# Mutations at the interface between a nanobody and cytochrome c

The target is a cytochrome c from Saprospirales, possibly a single domain of the protein: MVEDEKPQEAYTGRIKEVQLNDPLDEAMIEKGKSIYELKCSACHKLTDQRVVGPGWKGITKQRDPVWIMNMIVDPDAMLANDPTAQELLKECLVRMPNQNLSDEEARSVLEFMFFNDAKE

The starting binder is a nanobody of 124 residues: QVQLVESGGGLVQAGGSLTLSCVASGRTIRRYVMGWFRQAPGKEREFVAAIRGFPIKTNYADSVKGRFTISRDDAKNTVYLQMNSLKPEETAVYYCAASRIYRRDGEGIPADYWGQGTQVTVSS

In silico complex, binder last:
Amino acid sequence: MVEDEKPQEAYTGRIKEVQLNDPLDEAMIEKGKSIYELKCSACHKLTDQRVVGPGWKGITKQRDPVWIMNMIVDPDAMLANDPTAQELLKECLVRMPNQNLSDEEARSVLEFMFFNDAKE
Amino acid sequence: QVQLVESGGGLVQAGGSLTLSCVASGRTIRRYVMGWFRQAPGKEREFVAAIRGFPIKTNYADSVKGRFTISRDDAKNTVYLQMNSLKPEETAVYYCAASRIYRRDGEGIPADYWGQGTQVTVSS
């Protein structure tokens, strides 16, 4: 028996589920783009280029939406408890700061991430 | 709204194989979590398998791991369940399900949409 995704007993984030849109919600895309430009762009490019943190090209194809939401809303808890986040910290020069985004704001950023990944 | 239509059910001998199909219409299933559930007479509906669209990942009930394979073809808006080494206790109505709600890996899906079901009968 092989378990690729068996849940661990450790904390995995306070966001437990995420509802996705299809088609993408244009109002959420615009809000998420604005938040990205104000709070995220200094450290993250929309390409695969790493500046301070990893670029966001393809992120929705690599990371689970629930994980992404938890990284946005509570990066400190994720870095303390989530093995994937901890591996990313080893690769980056600095910790991802908590930007004090609400769940609604984070959800709009996620919609923008999906939009960015759909552009190619 | 999404409509789901299952096919491929039927009568099969124990140890045999079947492939179930679920064709979706109304919307693309690209961003949906798609899954299969089953309900034997007198029992509650139980989770069988799920496949996510983002990222593409599969989850299986322990009782079917290694024997069943779920897959998706988003261009055809179709989900498949390949069932091998079937056992008589797997006789049930099999339902296709869809959800926009992603939970943590290994969790079930809170299905928003259901098909009408297809009967699978495994004879001994």
């Amino acid at each position: 028996m092989v378990e690729d995704e068996k849940p661990q007993e450790a904390y995995t984030g306070r966001i437990k589920e995420v509802q996705l849109n299809d088609p993408l919600d244009e109002a959420m895309i615009e809000k998420g783009k604005s938040i990205y430009e104000l709070k995220c762009s200094a450290c993250h490019k929309l390409t695969d280029q790493r500046v301070v943190g990893p670029g966001w090209k393809g992120i929705t194809k690599q990371r689970d939406p629930v994980w992404i939401m938890n990284m946005i809303v509570d990066p400190d808890a994720m870095l303390a408890n989530d093995p994937t986040a901890q591996e990313l910290l080893k690769e980056c020069l600095v910790r991802m700061p908590n930007q004090n985004l609400s769940d609604e704001e984070a959800r709009s950023v996620l919609e923008f991430m999906f939009f960015n990944d759909a552009k190619e | 709204q999404v409509q789901l239509v299952e096919s491929g059910g039927g009568l099969v001998q124990a140890g045999g194989s079947l492939t179930l199909s679920c064709v979706a219409s109304g919307r693309t299933i690209r961003r949906y979590v798609m899954g299969w559930f089953r309900q034997a007479p007198g029992k509650e509906r139980e989770f069988v398998a799920a496949i996510r669209g983002f990222p593409i990942k599969t989850n299986y009930a322990d009782s079917v791991k290694g024997r069943f394979t779920i897959s998706r073809d988003d261009a055809k808006n179709t989900v498949y369940l390949q069932m091998n080494s079937l056992k008589p206790e797997e006789t049930a109505v099999y339902y296709c399900a869809a959800s926009r709600i992603y939970r943590r890996d290994g969790e079930g899906i809170p299905a928003d949409y259901w098909g009408q079901g297809t009967q699978v009968t495994v004879s001994s």

The site comprises a target stretch from T12 to L24, including a short strand at E17 to Q19, a partly helical segment from T60 to V66, and F114. Initially, the binder's CDR1 lies against target D22, CDR2 against T60 to D64, and CDR3 along the strand. Numbering is sequential along each chain and follows no antibody scheme.

All structures and effects described here come from computation, not experiment. Each variant is made from, and compared with, the best design so far, called the template.

## CDR2 and the flanking loops

There is reason to expect that G53R + P55L, both in CDR2, makes binding stronger. Binder L55 covers target Q62, R63 and D64 as the proline did, while R53 only grazes K61, where glycine had no stable contact. Binder R104 also gains contact with target T12. These modest changes do not reveal which mutation matters, and both enter the template.

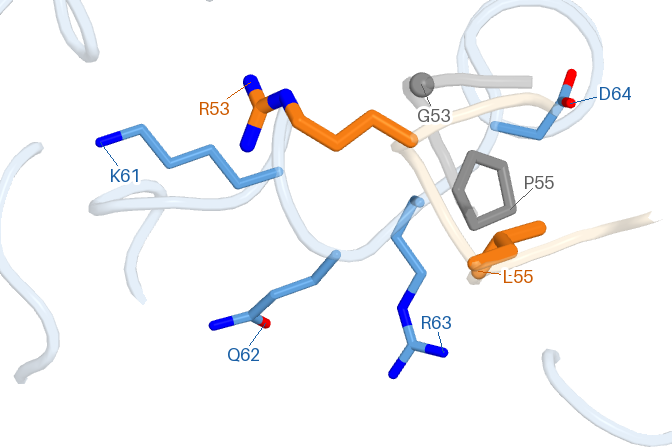
G53R + P55L near target K61 to D64, with the old binder laid onto the new pose, old side chains in gray, new ones in orange and target residues in blue. The close-ups each come from a single predicted structure, whose polar contacts are dashed; only those that persist from model to model count as bonds in the text.

Next comes T28N + F54K + R104A, which is predicted to help binding. In CDR1, binder N28 brushes target D22 as threonine did. K54 gives up the phenylalanine's packing on target T60, K61, P65 and F114. In CDR3, A104 loses a hydrogen bond to T12 and contact with V66, but still rests on T12 and K16 and keeps its backbone hydrogen bond to K16. Losses of contact do not explain the gain, but all three mutations are carried forward.

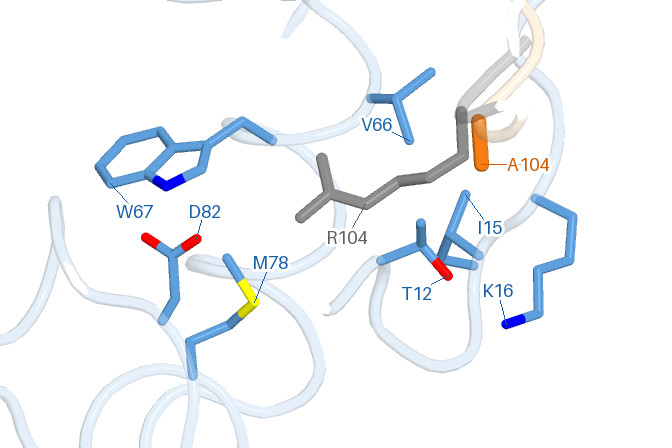
R104A, with target T12, K16 and V66 among the residues drawn.

The R31D + R100I + A104N variant, set against the template, is a far weaker binder in the model. In CDR1, R31 formed a salt bridge with target D22, hydrogen-bonded to the N21 backbone and packed on L24 and F114. Aspartate merely skims L20 and F114, and brings a negative charge near D22. Binder I100 preserves the contacts with Q19 and L20, and N104 adds a hydrogen bond to T12, so R31D is the likeliest cause, though it is not isolated. The template is unchanged.

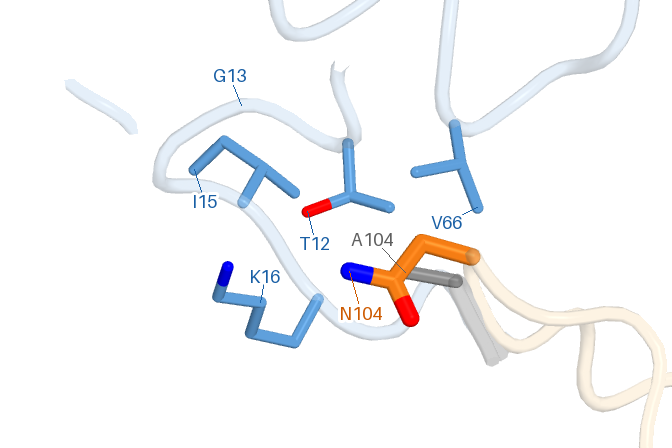
A104N beside target T12, K16 and V66.

## CDR3 along the target strand

I101Y + Y102R is expected to weaken the complex greatly. In the template, binder I101 lies on target E17 and Q19, while Y102 pairs its backbone with V18 and packs on L20 and P65. The variant cannot be placed reliably, so its contacts are unknown. A charged arginine may be ill suited to the nonpolar surface of L20 and P65. Neither mutation is kept.

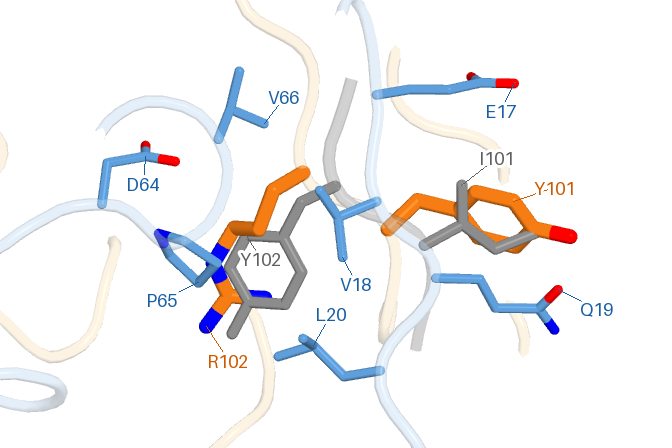
I101Y + Y102R, with target E17 to L20 and D64 to V66.

The modelling gives reason to expect stronger binding from K54Q + R100K. Where binder K54 had no settled contact, glutamine donates a hydrogen bond to the backbone of target T60 and packs on K61, R63, D64 and P65. A neutral amide plausibly sits more easily than lysine beside K61 and R63. K100 loses Q19 but retains its packing and backbone bond with L20. The new contacts point to Q54 without proving its role, and both mutations join the template.

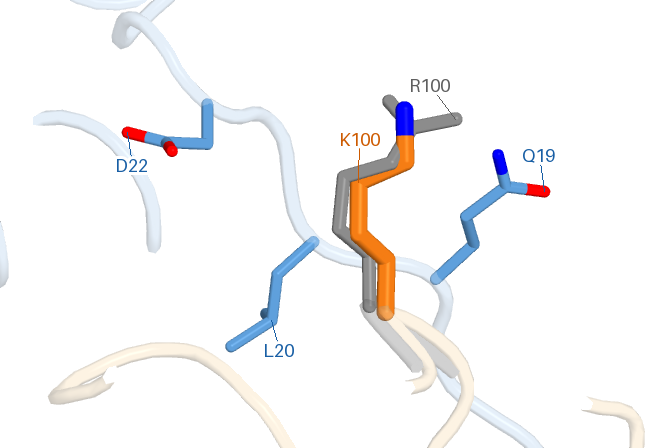
R100K beside target Q19, L20 and D22.

Turning to K100L + I101T, the prediction is that it helps binding. Binder L100 keeps the backbone bond to target L20 and extends its packing to N21 and D22. The smaller T101 stays on E17 but leaves Q19. Leucine may fit this turn of the target more closely, and threonine may suit the polar surroundings of E17. The pair is carried forward.

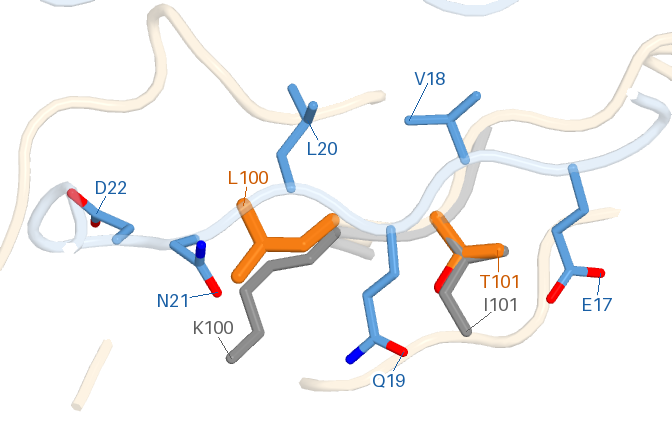
K100L + I101T along target E17 to D22.

Relative to this template, the K57F + T101R + R103P variant is a weaker binder by prediction. In CDR2, F57 packs on target D64, which lysine scarcely reached. R101 touches E17 without forming a salt bridge, while P103 loses the salt bridge that R103 made with E17 and only brushes K16, E17 and V66. Moving the arginine along the loop apparently fails to replace that pairing, and the variant is set aside.

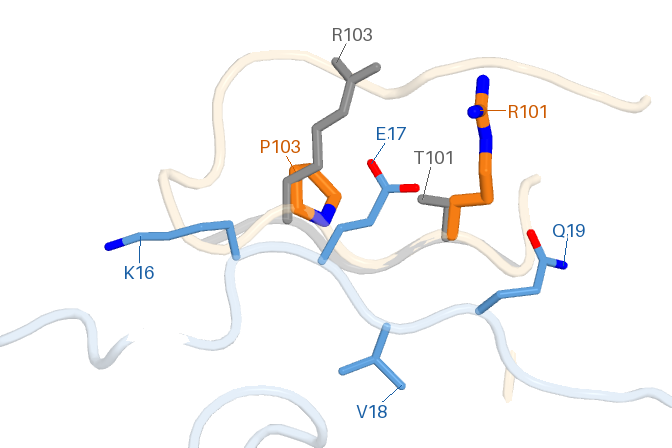
T101R + R103P beside target K16 to Q19.

L55N + L100F is expected to leave the complex much weaker. Binder N55 retains the backbone bond to target K61 and the packing on Q62, and adds a hydrogen bond to the Q62 backbone. F100 keeps its backbone bond to L20 and contact with D22, but no longer packs on L20 or N21. The rigid ring may fit poorly, or the asparagine may cost more to remove from water than its bond repays. Both leucines stay.

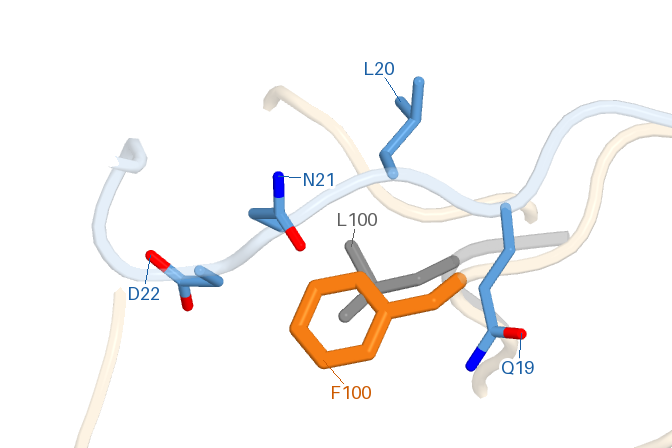
L100F beside target Q19 to D22.

For Y102R + A104L, there is reason to expect far weaker binding. The model finds no dependable arrangement to replace that of the template, where binder Y102 meets target V18, L20 and P65, and A104 meets T12 and K16. Y102R is common to both variants that could not be placed, which casts suspicion on it, although the bulkier L104 may contribute. The template stands.

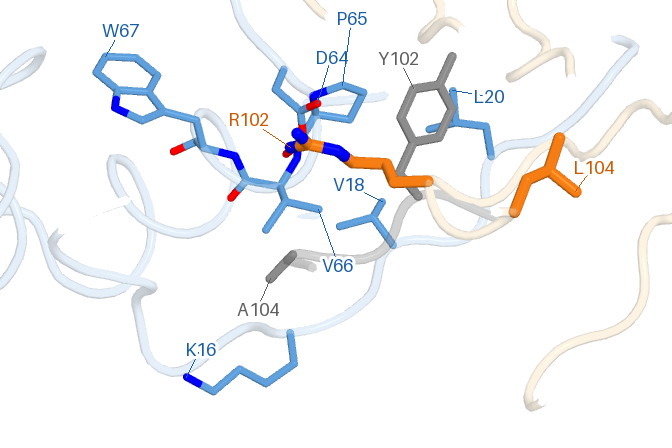
Y102R + A104L laid onto the earlier design's pose, with target K16, V18, L20 and D64 to W67.

Consider Y102L + R103G, which is predicted to hurt binding badly. Binder L102 keeps the tyrosine's backbone bond to target V18 and its packing on L20 and P65. G103, however, loses the E17 salt bridge and makes only glancing contact with K16, E17 and V66. Glycine may also loosen the loop that must pair with the strand. The variant is discarded.

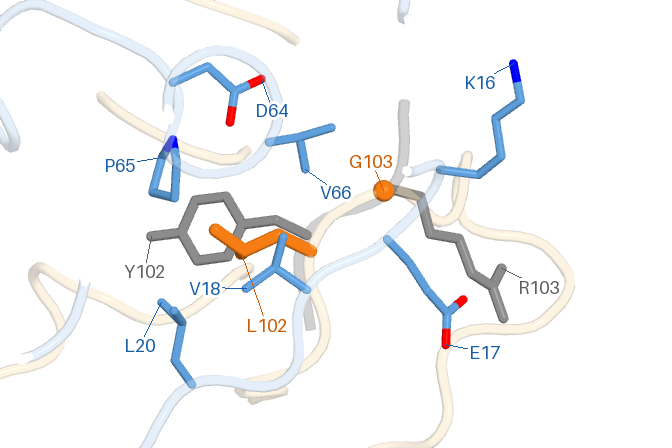
Y102L + R103G, with target K16 to V18, L20 and D64 to V66.

The Y102N + R103K variant, compared with the template, is modelled as a weaker binder. Binder N102 holds on to target V18 and P65 but loses L20, as might be expected of a short polar side chain. K103 still touches E17, yet forms no salt bridge despite its charge. Either loss could matter, and neither mutation is adopted.

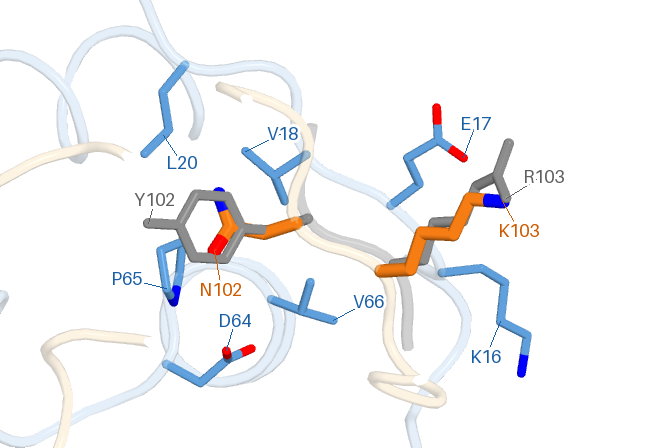
Y102N + R103K, with target K16 to V18, L20 and D64 to V66.

## The three loops around D22, K61 and P65

R27I + Q54D is expected to weaken the complex. In CDR1, isoleucine gives up the arginine's salt bridge with target D22 and its packing on P23. Binder D54, which cannot donate the glutamine's hydrogen bond to T60, retains only K61 from a footprint reaching to P65. Binder R53 shifts away from the like-charged K61 to bond with the T60 backbone and touch F114, evidently without compensating. The template is retained.

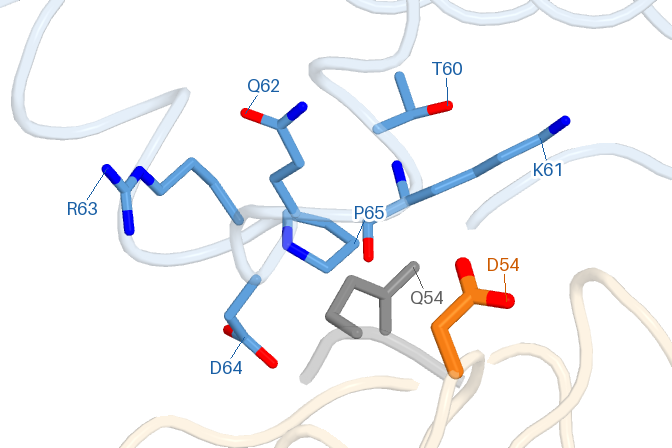
Q54D beside target T60 to P65.

There is reason to expect that Y102V + R103K makes binding weaker. Binder V102 preserves the contacts with target V18, L20 and P65 and adds V66, while K103 again lacks the E17 salt bridge. The result suggests that arginine's longer reach and forked tip matter, although valine may also cover less surface than tyrosine. This pair is dropped.

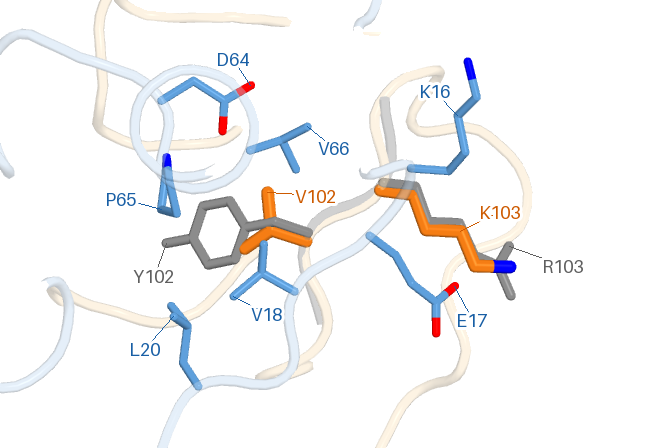
Y102V + R103K, with target K16 to V18, L20 and D64 to V66.

As for Y32R + L100M + Y102L, it is predicted to hurt binding severely. In CDR1, R32 exchanges the tyrosine's hydrogen bond to target D22 for a salt bridge, and M100 and L102 keep their predecessors' partners. Elsewhere, binder R27 loses target P23 and Q54 loses its bond to T60, while R53 moves away from K61. These changes only partly explain so large a decline, and a third arginine may crowd D22. None of the mutations is kept.

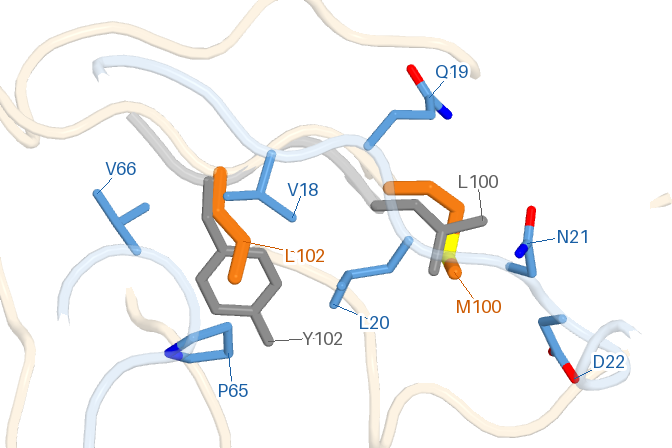
L100M + Y102L, with target V18 to D22, P65 and V66.

The R27I + R31H + R103V variant, set against the template, is a weaker binder in the model. Binder I27 barely reaches target D22, H31 keeps only F114, and V103 just grazes K16 and E17. The salt bridges of all three arginines disappear, which probably accounts for the outcome, though their shares cannot be separated. The template remains as it was.

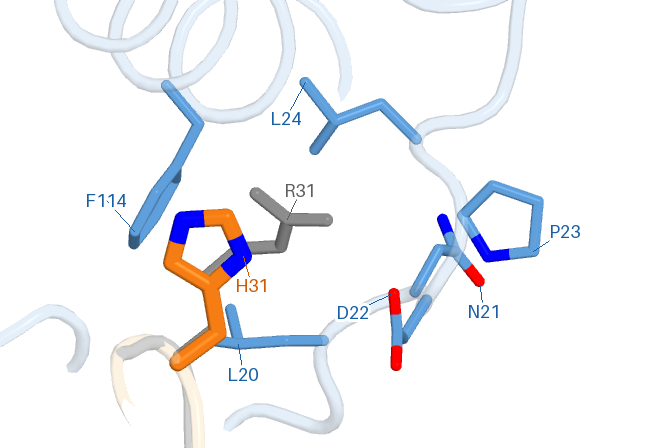
R31H beside target L20 to L24 and F114.

## The interface as a whole

The best design is the template produced by K100L + I101T. It differs from the start by T28N + G53R + F54Q + P55L + R100L + I101T + R104A, and is predicted to bind far more strongly, with a confidently modelled interface.

Its sequence is: QVQLVESGGGLVQAGGSLTLSCVASGRNIRRYVMGWFRQAPGKEREFVAAIRRQLIKTNYADSVKGRFTISRDDAKNTVYLQMNSLKPEETAVYYCAASLTYRADGEGIPADYWGQGTQVTVSS

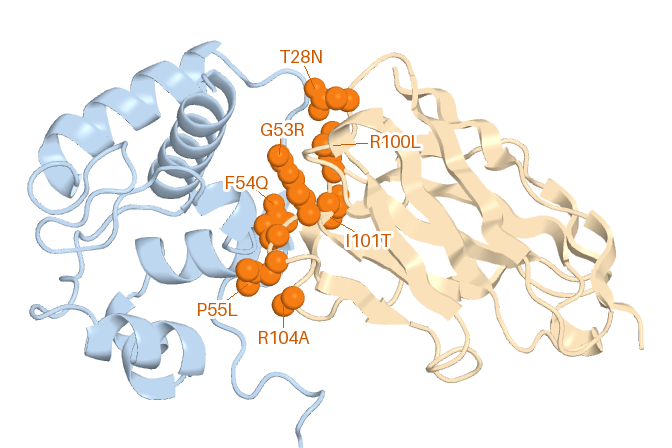
The final complex, with the target in pale blue, the binder in pale orange and the side chains that differ from the start as orange spheres.

Because mutations always came in groups, the preferences at individual positions are inferences. The predictions favor arginines facing the target's acidic residues: binder R27 and R31 at D22, supported by Y32, and R103 at E17. Binder R52 pairs with D64 but was never varied.

They also favor a CDR3 whose backbone bonds to target L20, V18 and K16, with leucine at binder position 100, threonine at 101, tyrosine at 102 over L20 and P65, and a small alanine at 104. In CDR2, the preferred combination has a neutral glutamine at 54, bonding to the T60 backbone, between R53 and L55.

The changes to avoid, on these predictions, are replacing the arginines at 27, 31 or 103, even with lysine at 103, placing a charge at 54, and replacing Y102, especially with arginine. An added hydrogen bond or salt bridge is no assurance of improvement, since the variants with N104, N55 and R32 each gain one and are all predicted to bind much more weakly.